Shaping a minibinder against a calponin-homology domain

A surface that mixes oily side chains with charged ones poses two chemical problems at once. A binder has to cover the nonpolar groups while leaving each nearby charge with either water or a suitable partner. The target here, a calponin-homology (CH) domain-containing protein, presents such a surface, mostly on helices.

Target sequence: SLAAMERRQAERRKELMRAQTMPKSSMQAPLEILILFPNANSIKQMLLDWCRAKTRSYEHVDIHNFSSSWSNGMAFCALVHHFFPEAFDYSSLNPSERRHNFDLAFSTAERMVDCPQLLDVDDMVKMREPDWKCVYTYLQEFYRGLVTKGLVKTRGNS

The starting design is a helical minibinder of 82 residues: MSEEFREQIRDVVERILDFGMLLQHAGAYDGAQQFGAAVIHYKQPSDPTEEQLEYFKEVAEYLEENGLEEDAEKLLRAVASQ

This is the structural model for those sequences.
Amino acid sequence: SLAAMERRQAERRKELMRAQTMPKSSMQAPLEILILFPNANSIKQMLLDWCRAKTRSYEHVDIHNFSSSWSNGMAFCALVHHFFPEAFDYSSLNPSERRHNFDLAFSTAERMVDCPQLLDVDDMVKMREPDWKCVYTYLQEFYRGLVTKGLVKTRGNS
Amino acid sequence: MSEEFREQIRDVVERILDFGMLLQHAGAYDGAQQFGAAVIHYKQPSDPTEEQLEYFKEVAEYLEENGLEEDAEKLLRAVASQ
């Protein structure tokens, strides 16, 4: 049922947040940045903007949050395809085939960068919109996988 | 940002995002927030204010300190053209 799915999502969110222990170093940004930056969500916003940049030229993708923008699976497919364009044919995907899109993206990410399938495909399909914290945490794990495999570069790479 | 200014620094902003993400992954959150603020200013639809242009000069210094000299130079050229 919906209530059972929400409880499962909430439990997975707790597990994901526990597994992502943040350093205890003081977060002391220069004063000018704190004034100009609504600091509560800056880390989250960085990941969101990064996802937008990596999927800029992909059809059926308009990433502006960690919830509804990911509800049909196309954004996950586009992000994974950006890094692994030979893994599948993006142009053949259909935004209405949500189950297929989720399964393809999550299985490809697991295969290519050992990203665990933290988001349950059945839950994603049954929920109209995913829980933003679960999507955010999944994307951080995907990014961690890219780093571990040496696929993120800061020079000569977009 | 005006369309012209945005085009001049788009690739710099994308590299800023790549570097900021690495800083966040390494736990260097103060440094990552500096890059994140630059992206926020980049996303503004209006022409940059004098305050924002001064901020971009500080971002260019930070880029140089982190080995991104070519990107810093592109950013400073775009700022100077305003």

Every structure, and every gain, loss or tie, is estimated by computation rather than measured. Each round makes one or more replacements in the working design, the highest-ranked sequence so far, and is judged against it.

Tyr29, in the binder's second helix, rests against target Ile43. What does Y29P do?

Prediction: The variant ranks lower, and no reliable bound arrangement emerges. Proline removes the aromatic ring and constrains the backbone, and either effect could be responsible.

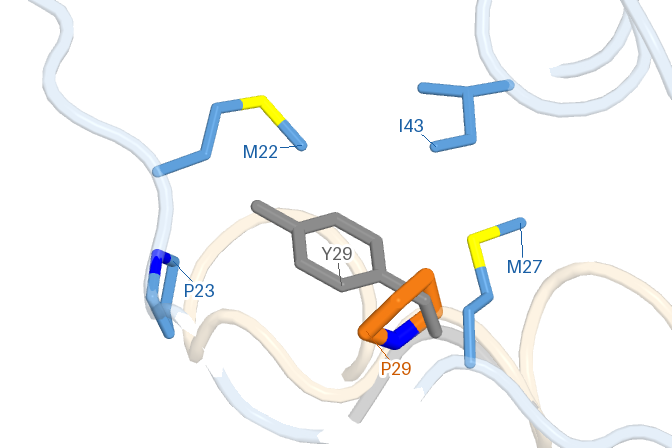
Y29P near target Met22, Pro23, Met27 and Ile43, with the old side chain gray, the new one orange and target residues blue. Only one of the repeated predictions is pictured each time, with dashes for its possible hydrogen bonds; the discussion ignores those that don't recur across predictions.

Binder Met21, in the first helix, nestles among target Met46, Leu47, Trp50 and Tyr143, while Glu69, in the fourth, grazes target Arg155. How do M21V and E69Y fare together?

Prediction: They rank far lower and leave the binder's placement uncertain. Valine probably cannot reach across the hydrophobic patch as methionine does, although the two replacements are not separated.

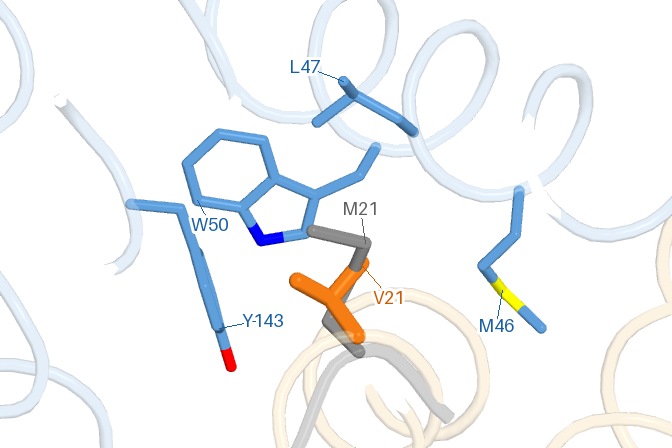
M21V among target Met46, Leu47, Trp50 and Tyr143.

Val39, in the binder's second helix, lies against target Asp49. What follows from adding one carbon with V39L?

Prediction: Leucine ranks lower. The complex is too uncertain to read contacts from, but a longer branch may fit this spot poorly.

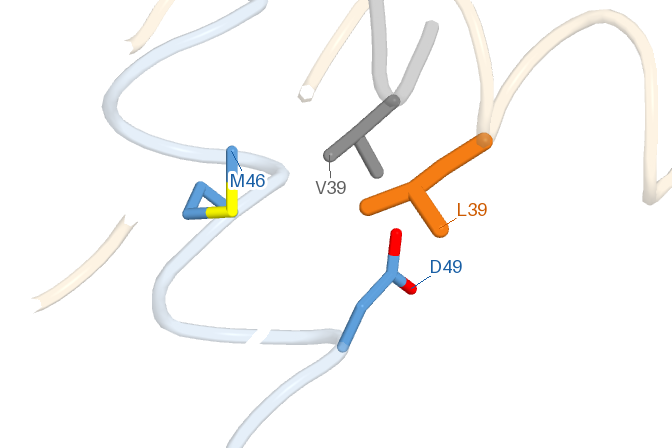
V39L beside target Met46 and Asp49.

Gly20, in the binder's first helix, just brushes target Met46. What happens when G20M gives it a side chain?

Prediction: The design ranks far lower, with no dependable pose. Glycine's lack of bulk may be what lets the neighboring helices approach closely.

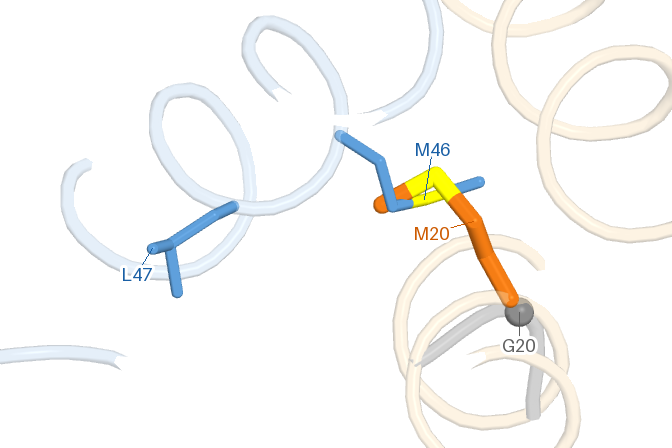
G20M beside target Met46 and Leu47.

Glu51, in the binder's third helix, makes no lasting contact with the target. Does shortening it with E51D matter?

Prediction: The two rank about level, so the working design stays. Aspartate keeps the charge and also finds no steady partner. The binder shifts, losing a hydrogen bond from its Gly67 backbone to target Arg155 at little apparent cost.

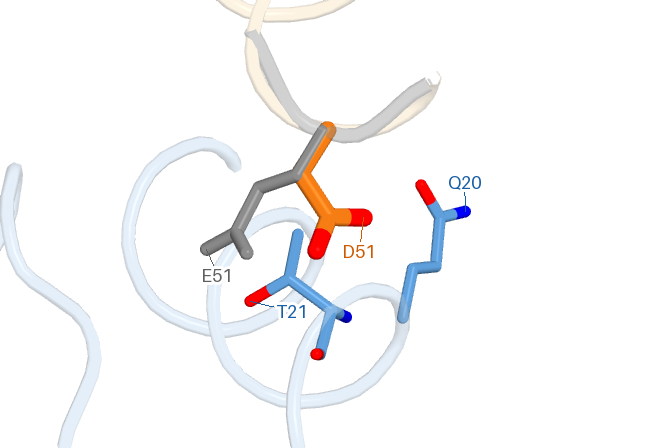
E51D with target Gln20 and Thr21.

Ile40, in the binder's second helix, has only a glancing contact with target Pro38. How does a charge fare here, as I40E?

Prediction: It ranks far higher and becomes the working design. The contacts do not explain why: Glu40 sits near the like-charged target Asp49, and the pose shifts, again breaking the bond from binder Gly67 to target Arg155. Perhaps a polar side chain suits a position where isoleucine had little to cover.

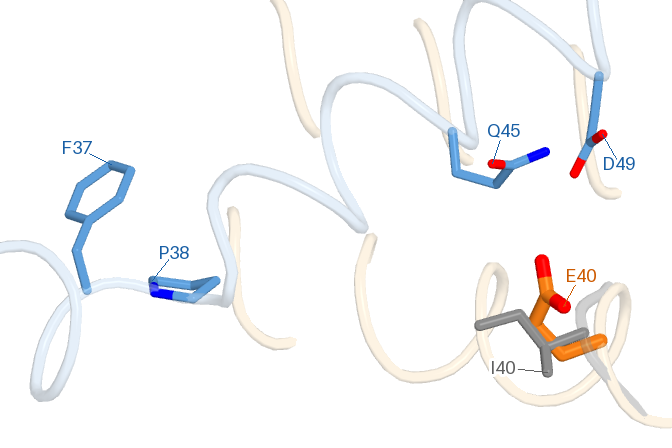
I40E near target Phe37, Pro38, Gln45 and Asp49.

Further along that helix, binder Lys43 leans on target Asp49 and forms a salt bridge with it, but also lies near the positive target Arg52. What comes of K43I?

Prediction: This replacement ranks far lower, and the binder cannot be placed with confidence. Losing the salt bridge probably outweighs any relief from repulsion, especially with binder Glu40 now close to the same aspartate.

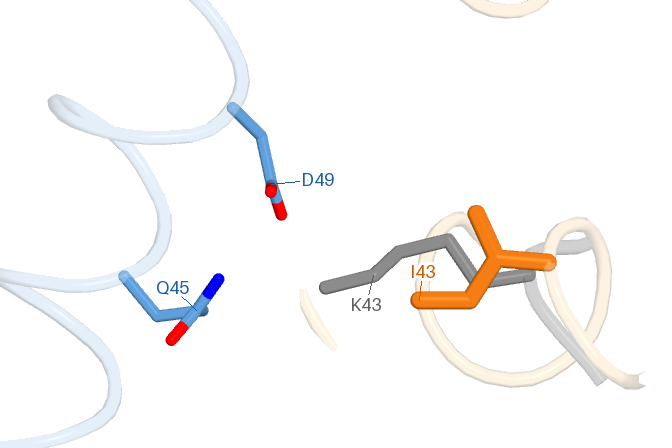
K43I beside target Gln45 and Asp49.

In the binder's second helix, Asp30 has no steady partner and Glu40 neighbors target Asp49. Where do D30E and E40L place the design?

Prediction: The pair ranks lower. Glu30 gains a salt bridge to target Arg12 and Leu40 skims target Gln45, while a shift takes binder Leu68 off target Arg155. This fits a preference for glutamate over an oily residue at position 40, without isolating it.

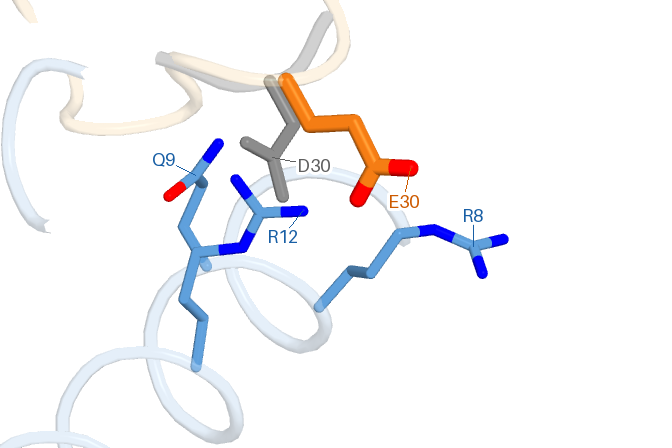
D30E near target Arg8, Gln9 and Arg12.

On the binder's first helix, Glu14 forms a salt bridge with target Arg56, and Asp18 pairs with target Lys54 while hydrogen-bonding to target Trp50. What if E14W and D18W make both aromatic?

Prediction: The result ranks far lower and yields no trustworthy pose. Lost charge pairs and added bulk are both plausible causes.

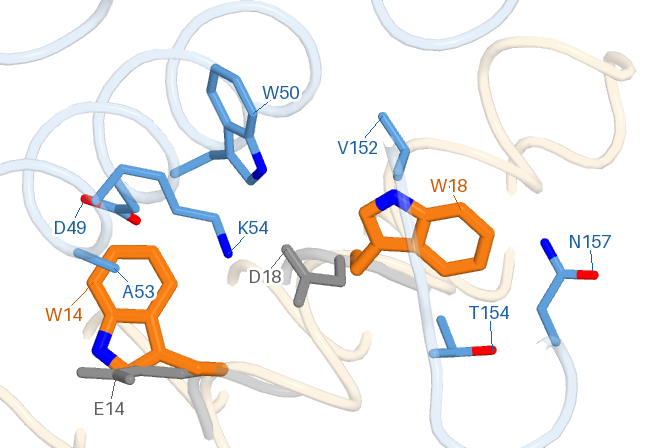
E14W and D18W near target Asp49, Trp50, Ala53 and Lys54.

Binder Gln24, also in the first helix, lies against target Ile43 and Met46. How does Q24V fare alongside E14W, which replaces the partner of target Arg56?

Prediction: This combination also ranks far lower, its placement unresolved. The shared E14W is a reasonable suspect, but it is never tested alone.

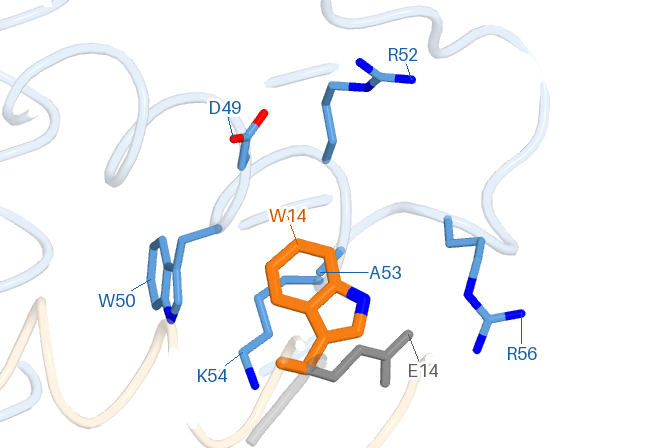
E14W near target Trp50, Ala53, Lys54 and Arg56.

In the binder's first helix, Arg15 lightly touches target Arg155 and Phe19 rests on target Thr154. What is the effect of R15E with F19E?

Prediction: The two acids rank far lower, though each keeps its predecessor's contact. As the pose shifts, binder Gln33 meets target Ile43 and binder Arg10 loses its packing against target Arg56. These changes explain little, but the missing aromatic surface or the crowding of acids on one helix may matter.

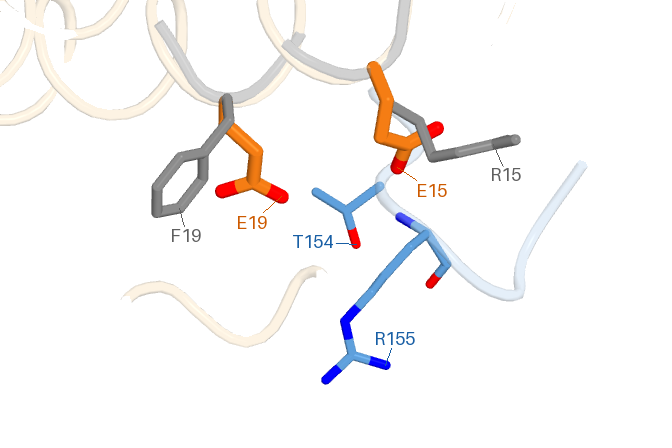
R15E and F19E beside target Thr154 and Arg155.

Asp71, in the binder's fourth helix, has no persistent target contact. Does D71W make a difference?

Prediction: It ranks lower, and the binder adopts a different pose. Trp71 has no steady contact either, so the effect is presumably indirect.

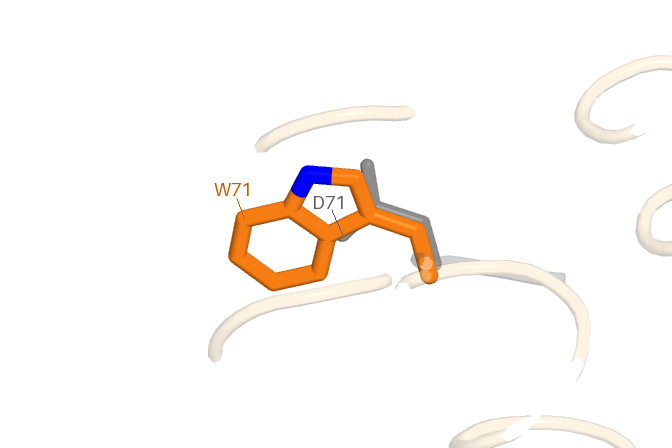
D71W, with no target residue near enough to draw.

Leu22, in the binder's first helix, hydrogen-bonds through its backbone to target Tyr143. What does L22E bring?

Prediction: Glutamate ranks higher and joins Glu40 in the working design. It keeps the backbone bond, settles against target Thr154 and hydrogen-bonds to it, although a shift separates binder Leu68 from target Arg155. The gain likely reflects a polar contact that leucine's side chain cannot make.

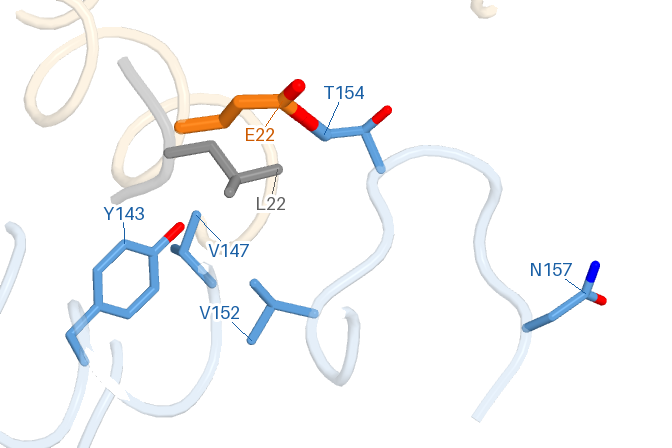
L22E near target Tyr143, Val147, Val152 and Thr154.

Binder His25, in the first helix, sits against target Tyr143 and Val147, while binder Leu68, in a loop, grazes target Thr154. How do H25Y and L68T compare?

Prediction: Together they rank far lower. Tyr25 keeps both contacts and adds target Arg144, but Thr68 has no steady partner, and in the shifted pose binder Glu22 loses its hydrogen bonds to target Tyr143 and Thr154. The larger ring may displace the helix, though the loop replacement could contribute.

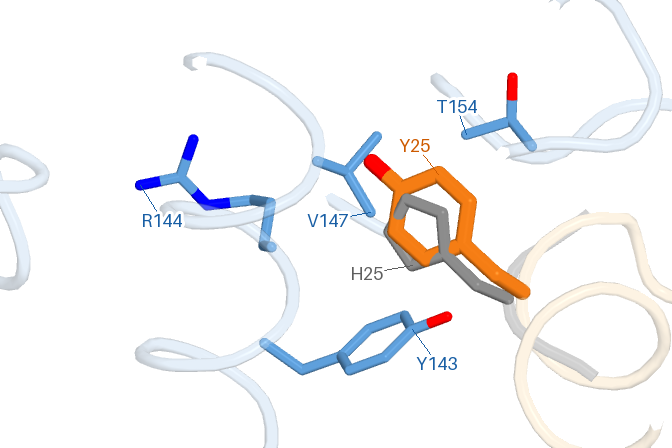
H25Y near target Tyr143, Arg144, Val147 and Thr154.

Phe19, in the binder's first helix, still rests on target Thr154. What happens with F19N alone?

Prediction: Asparagine ranks far lower, despite a new hydrogen bond to the backbone of target Arg155. The binder moves, its Leu68 regaining that arginine and its His25 leaving target Val147. Taken with the round that included F19E, this suggests position 19 needs a large nonpolar side chain.

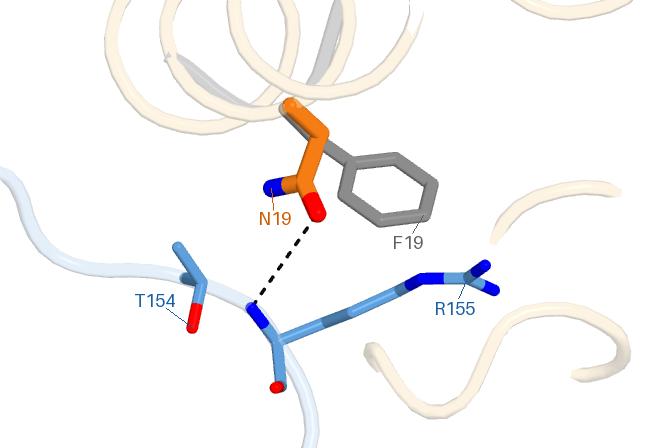
F19N beside target Thr154 and Arg155.

In the binder's second helix, Gln34 now has no lasting target contact and Phe35 only brushes target Met46. What do Q34F and F35L do together?

Prediction: The pair ranks higher, and both enter the working design. Phe34 merely skims target Ser26, and Leu35 has no steady partner. However, the pose shifts so that binder Glu14 meets target Ala53, binder Phe19 meets target Leu16, and binder Glu22 forms a salt bridge with target Arg12. The benefit may come from this reseating, and neither replacement can be credited alone.

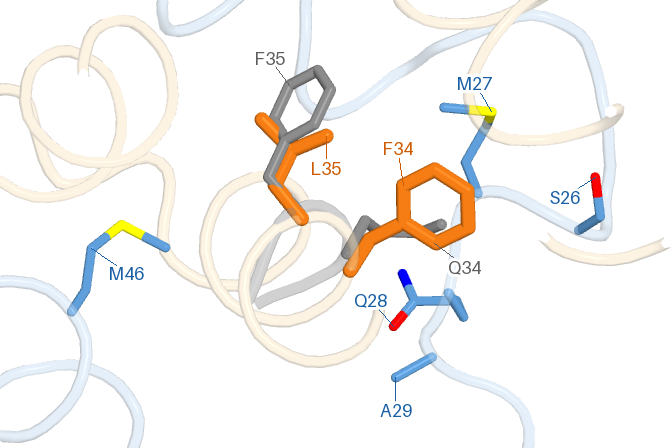
Q34F and F35L near target Ser26, Met27, Ala29 and Met46.

Asn66, in the binder's third helix, lies against target Ala19. Where does N66H rank?

Prediction: Its rank is essentially unchanged, and the working design keeps asparagine. Histidine touches the same alanine, apparently adding nothing.

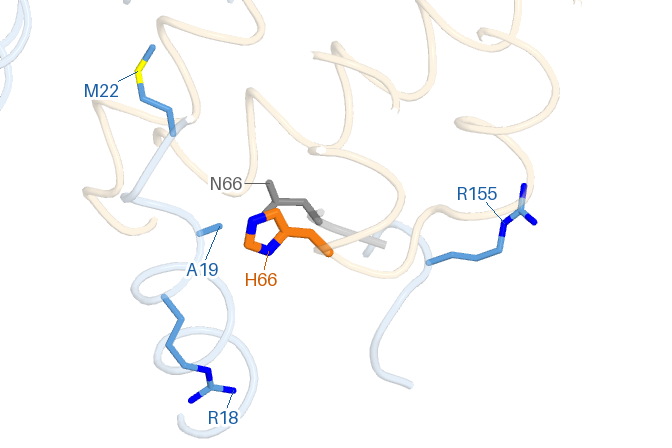
N66H near target Arg18, Ala19, Met22 and Arg155.

The best design overall carries L22E, Q34F, F35L and I40E. It ranks far higher than the start, and its interface is predicted with confidence.

Final sequence: MSEEFREQIRDVVERILDFGMELQHAGAYDGAQFLGAAVEHYKQPSDPTEEQLEYFKEVAEYLEENGLEEDAEKLLRAVASQ

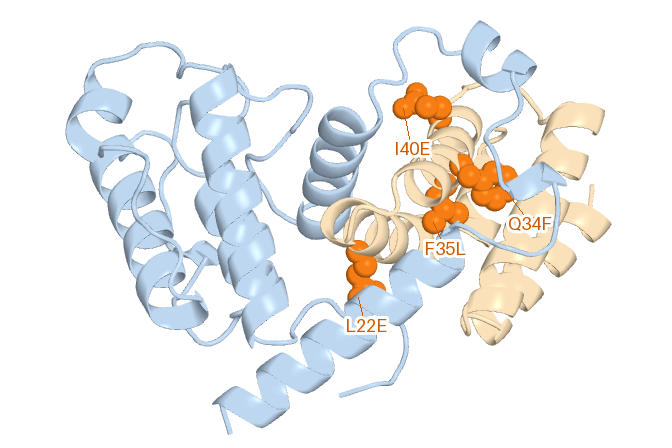
The whole final complex, with the target pale blue, the binder pale orange and side chains that differ from the start as orange spheres.

The predictions favor a binder whose first helix carries the interface with a nonpolar center and polar edges. Binder Leu17 and Met21 cover the region around target Trp50, with a tiny Gly20 and a bulky Phe19 alongside, while binder Gln24 and His25 reach target Ile43 and Tyr143, respectively. At the edges, binder Glu14, Asp18 and Glu22 pair with target Arg56, Lys54 and Arg12. Evidence is most direct for positions 19, 20 and 22, which are each changed alone.

On the binder's second helix, the predictions favor tyrosine over proline at 29, a compact valine at 39, glutamate at 40 and a positive lysine at 43 facing target Asp49, with Phe34 and Leu35 taken as a pair. They argue against bulk at 20, a polar residue at 19 and removal of the established salt bridges. They also caution against judging a replacement by one new contact, since several variants gain one and still rank lower as the rest of the interface moves.